# A nanobody against a clostridial helix-turn-helix regulator

The site on this helix-turn-helix transcriptional regulator from Clostridia posed a mixed chemical problem. Aromatic and aliphatic side chains lay among charged ones, so a nanobody had to cover nonpolar surface without burying unpaired charges.

Target: MNLTNLKIYRNVYGYTQEDLAKVLGVTKTSYANKETGRRKITLTEAKTMADLFDISIEELFFSHEVHIKDTQARKVCSNL

Starting nanobody: EVQLAESGGGLVEPGGSLRLSCAASGRDISDYNFGWGRQAPGKQRELVATINRRGKIVYVDSVKGRFTISRDNAKNTVYLQMNSLKPEDTAVYYCNAPRFREGRITRTSWGQGTQVTVSS

Computed backbone of the complex, before any changes:
Amino acid sequence: MNLTNLKIYRNVYGYTQEDLAKVLGVTKTSYANKETGRRKITLTEAKTMADLFDISIEELFFSHEVHIKDTQARKVCSNL
Amino acid sequence: EVQLAESGGGLVEPGGSLRLSCAASGRDISDYNFGWGRQAPGKQRELVATINRRGKIVYVDSVKGRFTISRDNAKNTVYLQMNSLKPEDTAVYYCNAPRFREGRITRTSWGQGTQVTVSS
Repeated sequence: MNLTNLKIYRNVYGYTQEDLAKVLGVTKTSYANKETGRRKITLTEAKTMADLFDISIEELFFSHEVHIKDTQARKVCSNL
Repeated sequence: EVQLAESGGGLVEPGGSLRLSCAASGRDISDYNFGWGRQAPGKQRELVATINRRGKIVYVDSVKGRFTISRDNAKNTVYLQMNSLKPEDTAVYYCNAPRFREGRITRTSWGQGTQVTVSS
């Protein structure tokens, strides 16, 4: 299970770890540990996050790292 | 680039209802995921609800069963139906339309928002 894409998708969607915690019904600390691999992600949680990001579980957790710098839109960041 | 305009906010009594609109311009919304967020005074912006291109919906626990997100592609608009409103729902509500496909990201900044006030 590769957790690099989870962090990338969360950041590009502009969601905080607290947002994801509230979506999954867990504490912020529990979510942070899931994102680093210190705590397991259940299949139900993985499906919820895949639906949130409009991507398959395979693409989110079992694919190579997504590269953002090749395709970033001009309205992406606050220091724009 | 997609531009978003939030509307439909107002003052309502506890237990009341409001329907927020997020009108998109510049692009057909069928290619976009949508989200509603909110920011109360002195707090960070938080996620409320999302609807993806395939119609899959996610809510945060605090609004589940009370709020309904929907989309109308013909009107190029996303809605948030808010029922059973509580004072804790008082915030500025924002919509966002992130799109991430084939290693590319397109998203809008959170807009100016629409104020919702629930007061006794």

Residues are numbered sequentially along each chain, not by an antibody scheme. All structures and effects on binding were computed, and none was measured.

Initially, the binder's CDR2 faced target D51, L52 and D54, its framework met target Y15, D19 and K22, and its CDR3 reached target Y9, V12 and Y13. Each variant was made from, and compared with, the incumbent, the best design so far. Mutations always refer to the binder.

## T106→V + R107→S + T108→I

The predicted effect of these CDR3 mutations was positive, and the variant became the incumbent. T108 had made no lasting contact, whereas I108 lay against target V12 and Q72. V106 and S107 stayed clear of the target, and binder F100 left target Y9 and V66 as the pose shifted. The added nonpolar contact may have helped, but no mutation was tested alone.

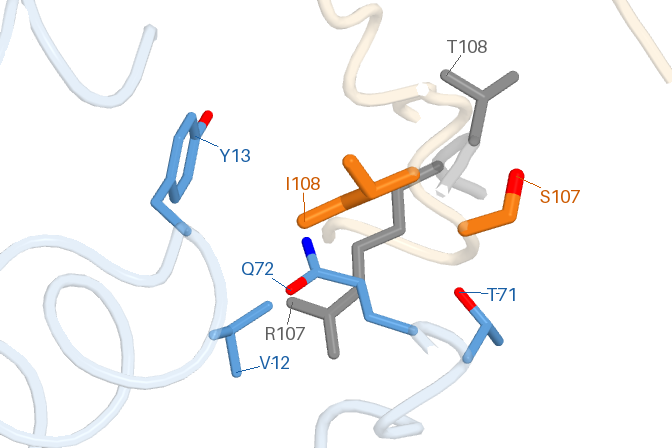
R107→S and T108→I near target V12, Y13 and Q72, with the old binder laid onto the new pose (old side chains gray, new orange, target blue). Dashes in these pictures mark polar contacts in a single prediction; the text counts only contacts that most of the models share.

## I105→Y

Predicted binding was much weaker. In CDR3, I105 had nestled against target Y9, V12 and Y13, and with tyrosine the binder could not be placed reliably. The larger, more polar ring may not have fitted there.

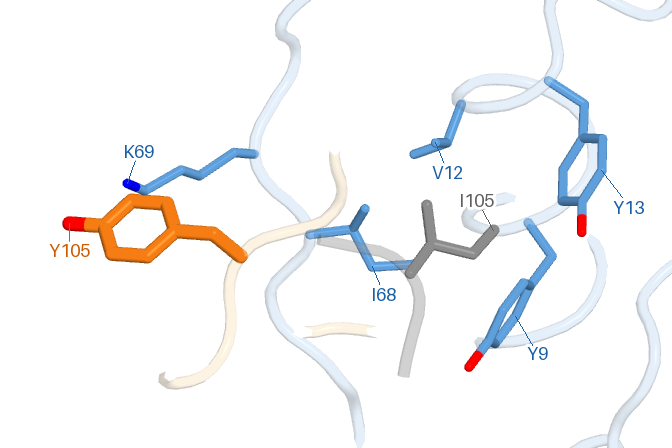
I105→Y laid onto the earlier pose, near target Y9, V12 and Y13.

## R53→V

This CDR2 mutation was computed to be highly unfavorable. R53 had formed a salt bridge with target D54, which the short, uncharged valine only grazed. The pose shifted and binder F100 regained target Y9, apparently too little to offset the lost ion pair.

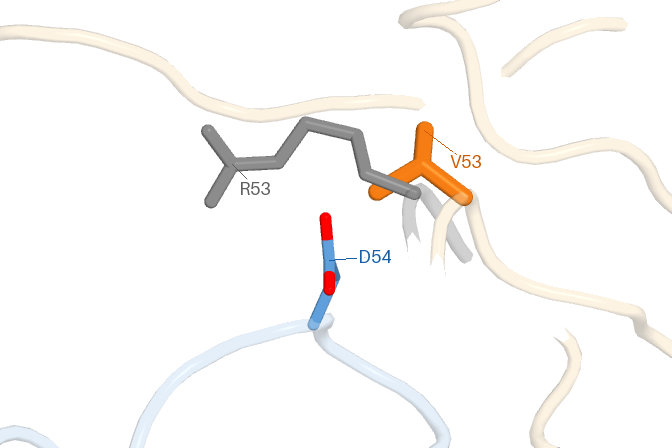
R53→V beside target D54.

## R54→N + G103→M + I108→L

Together these were expected to reduce affinity. In CDR2, N54 gave up the arginine's salt bridge to target D54, and in CDR3, L108 lost the isoleucine's hold on target V12 and Q72. Those losses perhaps outweighed the gains in the shifted pose, where M103 reached target V66 and binder F100 met target Y9, V12 and Y13.

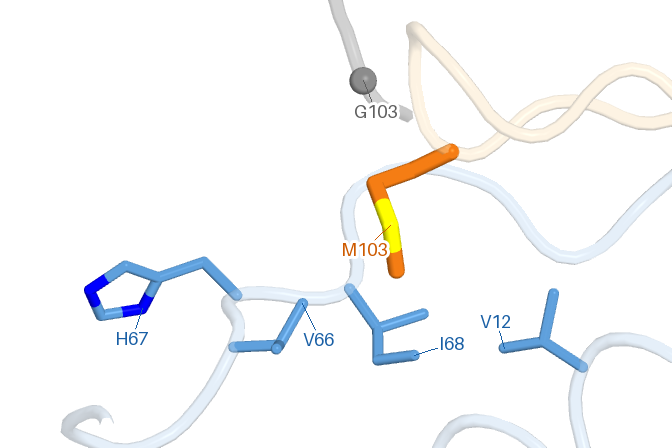
G103→M near target V66, H67 and I68, with the old binder laid onto the new pose.

## R53→F + V58→P + I105→Y

The combination was predicted to be very harmful, and it yielded no dependable complex. It removed R53's salt bridge and repeated the tyrosine that had already fared badly alone. Proline might also have distorted the CDR2 strand where V58 had rested against target V23, T48, D51 and L52.

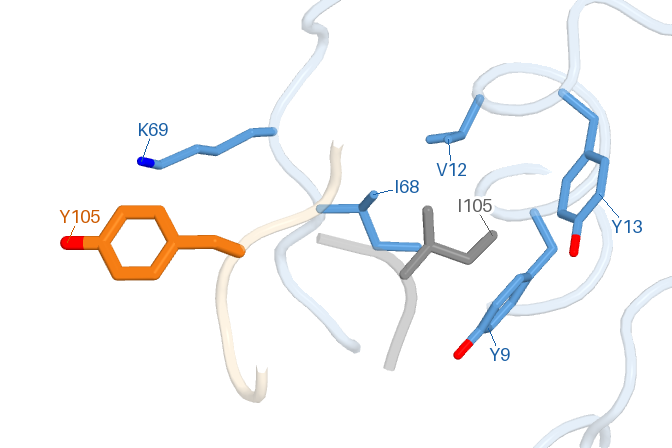
I105→Y laid onto the earlier pose, near target Y9, V12 and Y13.

## R54→I + K56→L + V58→S

Predicted binding was far weaker with these CDR2 mutations, and the pose was uncertain. Leucine removed K56's positive charge from beside target K47, but also from its neighbor, target D51. Isoleucine could not keep R54's salt bridge, and polar serine probably suited target V23 and L52 less well than valine had.

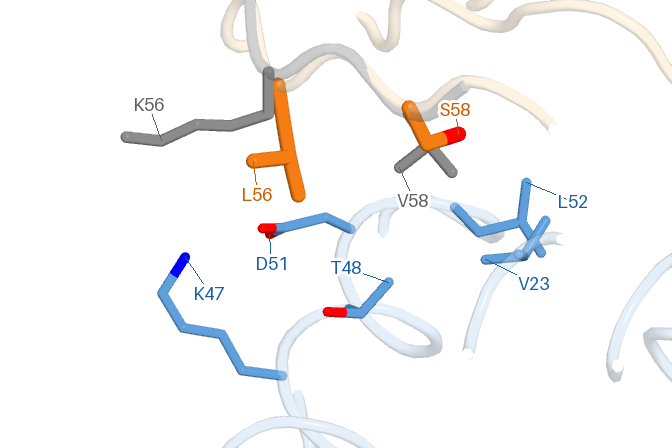
V58→S and K56→L laid onto the earlier pose, near target V23, K47, D51 and L52.

## N52→Y + G103→N + I105→G

The predicted effect was strongly negative, with no trustworthy pose. In CDR2, N52 had hydrogen-bonded to target D54 and the backbone of target D51, a geometry that tyrosine was unlikely to reproduce. The CDR3 changes enlarged G103 and removed I105's side chain, so the cause could not be isolated.

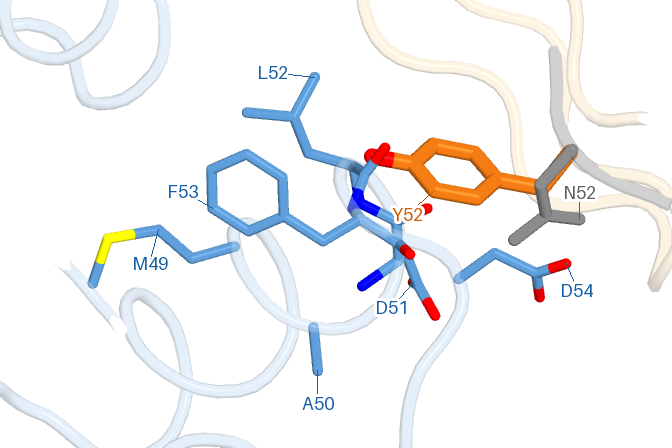
N52→Y laid onto the earlier pose, near target D51, L52 and D54.

## N33→L + N52→Q + G103→E

These mutations were expected to reduce affinity sharply, and no convincing pose emerged. Glutamine kept N52's amide but extended it, possibly beyond its hydrogen-bond partners. Leucine replaced a polar CDR1 residue beside target D54, and glutamate added negative charge where G103 had skirted target E59.

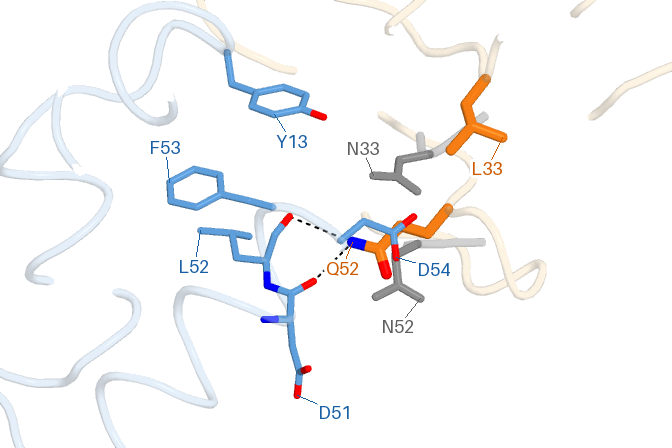
N52→Q and N33→L near target Y13, D51 and D54.

## I29→L

This CDR1 mutation was predicted to be helpful and was carried forward. Neither residue kept contact with the target, so contacts did not explain the gain. The pose shifted, and in the new incumbent binder I105 had drifted off the target while I108 lay against target Y13.

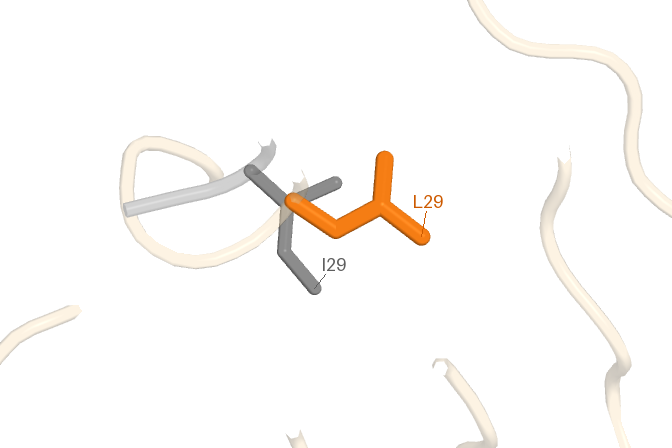
I29→L, with no target residue close enough to draw.

## N33→V + R101→Y + I105→G

The set was computed to be unfavorable. V33 still lay against target D54, but without an amide able to complement a carboxylate. In CDR3, position 101 remained away from the target and G105 merely brushed target D70. Binder R53 gained closer contact with target D54, so the contacts offered no clear cause.

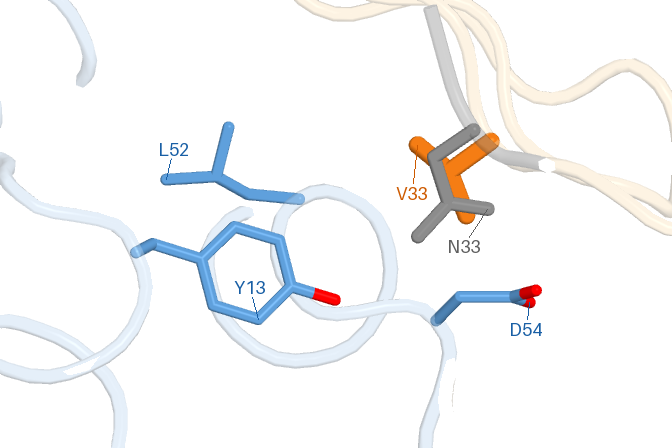
N33→V near target Y13, L52 and D54.

## R53→L + P98→T + F100→L

Predicted binding was much weaker, and the binder found no reliable placement. Leucine again removed R53's salt bridge to target D54, which could have been enough. In CDR3, the variant also replaced P98, which had leaned against target Y13, and F100, which had only skimmed it.

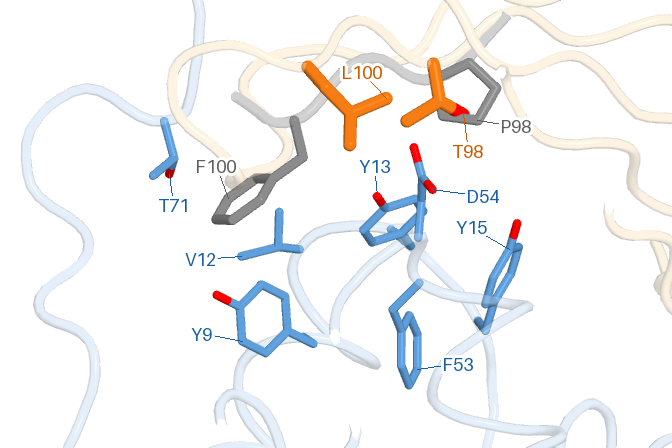
F100→L and P98→T laid onto the earlier pose, near target Y9, V12 and Y13.

## V58→L + I105→L + V106→L

These substitutions had a negative predicted effect. L58 kept target T48, D51 and L52 but lost V23, suggesting that valine's shape fitted better. As the pose shifted, L105 gained target Y9, Y13 and I68, binder R53 hydrogen-bonded to the backbone of target D54, and position 106 stayed peripheral. New contacts thus did not guarantee a better prediction.

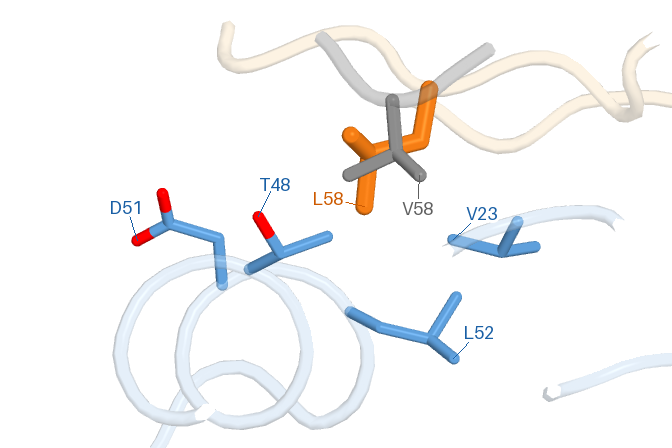
V58→L among target V23, T48, D51 and L52.

## N52→R + P98→R + R104→Y

This variant was computed to be highly unfavorable and had no credible pose. Long arginines replaced N52, with its hydrogen bonds to target D51 and D54, and P98, beside target Y13, and may have crowded both spots. R104, in CDR3, had hardly reached target T71.

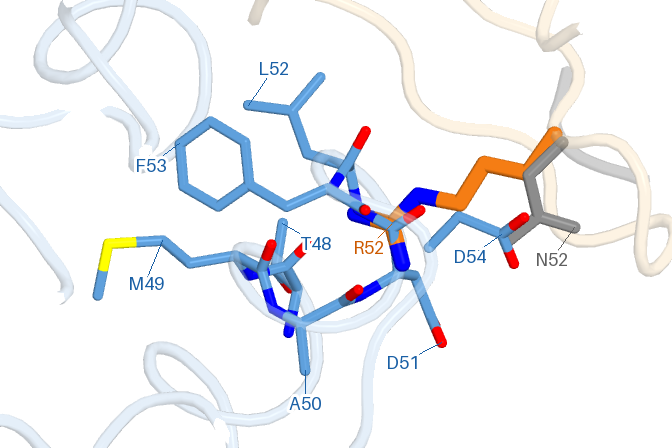
N52→R laid onto the earlier pose, near target D51, L52 and D54.

## R54→K

The mutation was predicted to be very harmful. R54 only grazed target D54 in this incumbent, but K54 made no lasting contact and the binder adopted a different pose. Positive charge alone was apparently insufficient, although so slight a lost contact hardly explained the size of the drop.

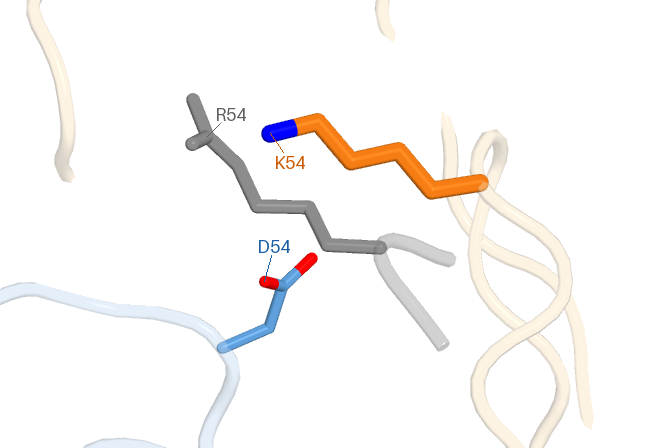
R54→K with target D54.

## I108→V

This change was expected to reduce affinity greatly. Valine kept the contact with target Y13 and added V12, but the pose shifted. Binder V58 lost target T48 and binder D61 lost target K22, while new contacts appeared elsewhere, including a hydrogen bond from binder N33 to target D54. Removing one methyl group may have altered how the whole binder sat.

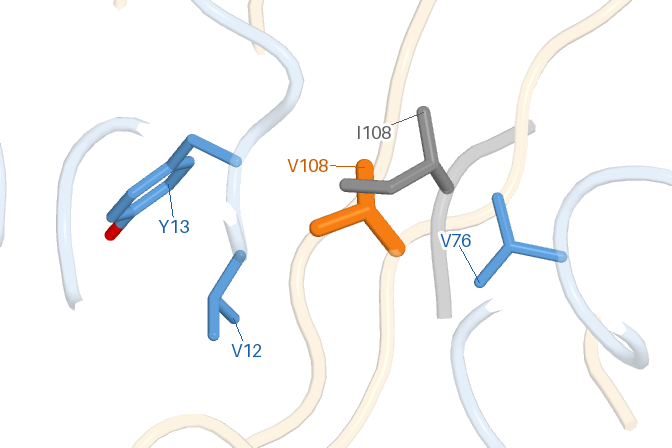
I108→V near target V12, Y13 and V76.

## P98→A + R101→Y + I105→G

Predicted binding was stronger, and all three CDR3 mutations were kept. A98 preserved proline's contact with target Y13, Y101 stayed off the target, and G105 just brushed target I68. In the shifted pose, binder V106 reached target Y13 and binder R53 lay closer against target D54.

The same Y101 and G105 had fared worse alongside N33→V, which pointed to adding A98, retaining N33, or both. A more flexible loop may have settled better.

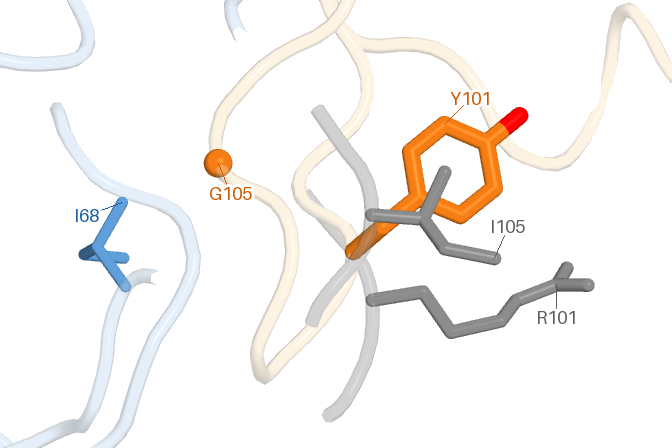
I105→G and R101→Y with target I68, the old binder laid onto the new pose.

## T50→M + K56→Y + R104→N

The predicted effect was strongly negative, and the pose could not be trusted. In CDR2, T50 had touched target L52 and K56 had lain along target D51, so bulkier replacements may have crowded that helix. R104 had made only glancing contacts with target I68, T71 and Q72.

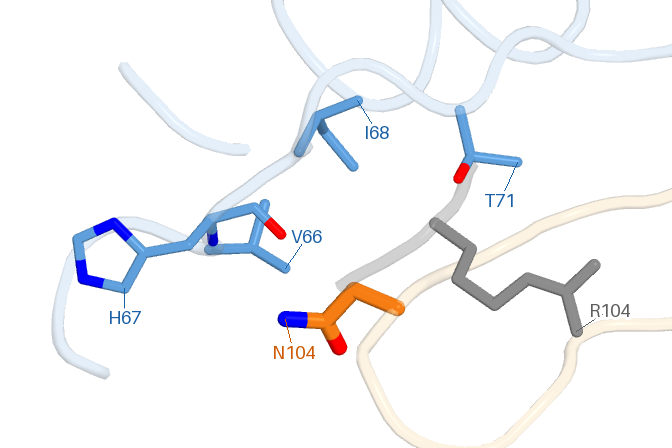
R104→N laid onto the earlier pose, near target V66, H67, I68 and T71.

## R104→G + V106→E + S109→T

These CDR3 mutations were computed to be very unfavorable. E106 kept valine's contacts with target V12 and Y13 and added T71, but it put a charge against nonpolar surface, a plausible cost. The pose shifted, and the faint contacts of R104 and S109 disappeared.

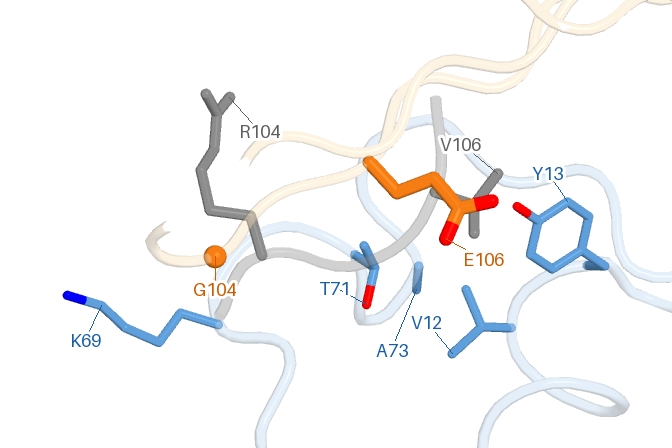
V106→E and R104→G near target V12, Y13 and T71.

## The final design and the target's preferences

The best design carried I29→L + P98→A + R101→Y + I105→G + T106→V + R107→S + T108→I. Its predicted binding was far stronger than the starting design's, and its interface was modelled with confidence.

Final nanobody: EVQLAESGGGLVEPGGSLRLSCAASGRDLSDYNFGWGRQAPGKQRELVATINRRGKIVYVDSVKGRFTISRDNAKNTVYLQMNSLKPEDTAVYYCNAARFYEGRGVSISWGQGTQVTVSS

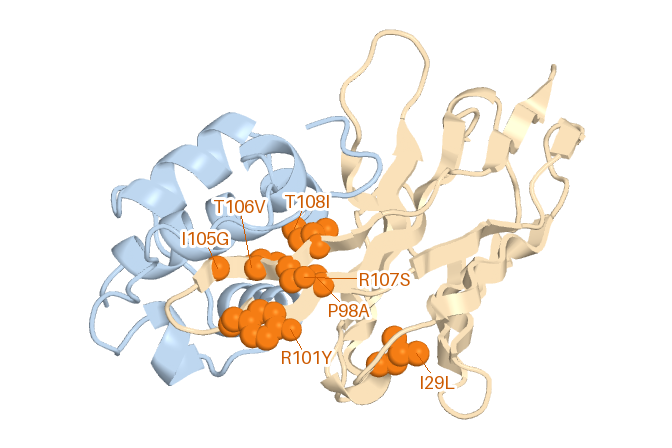
The final complex, with the target pale blue, the binder pale orange and changed side chains as orange spheres.

The predictions favored polar partners around target D54: binder R53 and R54 for salt bridges, N33 alongside, and compact N52 bonding to the backbone of target D51. Binder T50, K56 and V58 covered target D51 and L52, with V58 also reaching target V23. The framework, never varied, supplied a salt bridge from E46 to target K22 and contacts from L47 to target Y15 and D19.

Around target V12 and Y13, the predictions favored nonpolar side chains, namely binder A98, V106 and especially I108, with F100 against target Y9. The backbones of binder G103 and I108 hydrogen-bonded to the target's C-terminal stretch.

Single mutations argued against valine at binder position 53, lysine at 54, tyrosine at 105 and valine at 108. Combined mutations suggested, less firmly, avoiding extra bulk at 50, 52 and 56, any replacement of V58, and a negative charge at 106.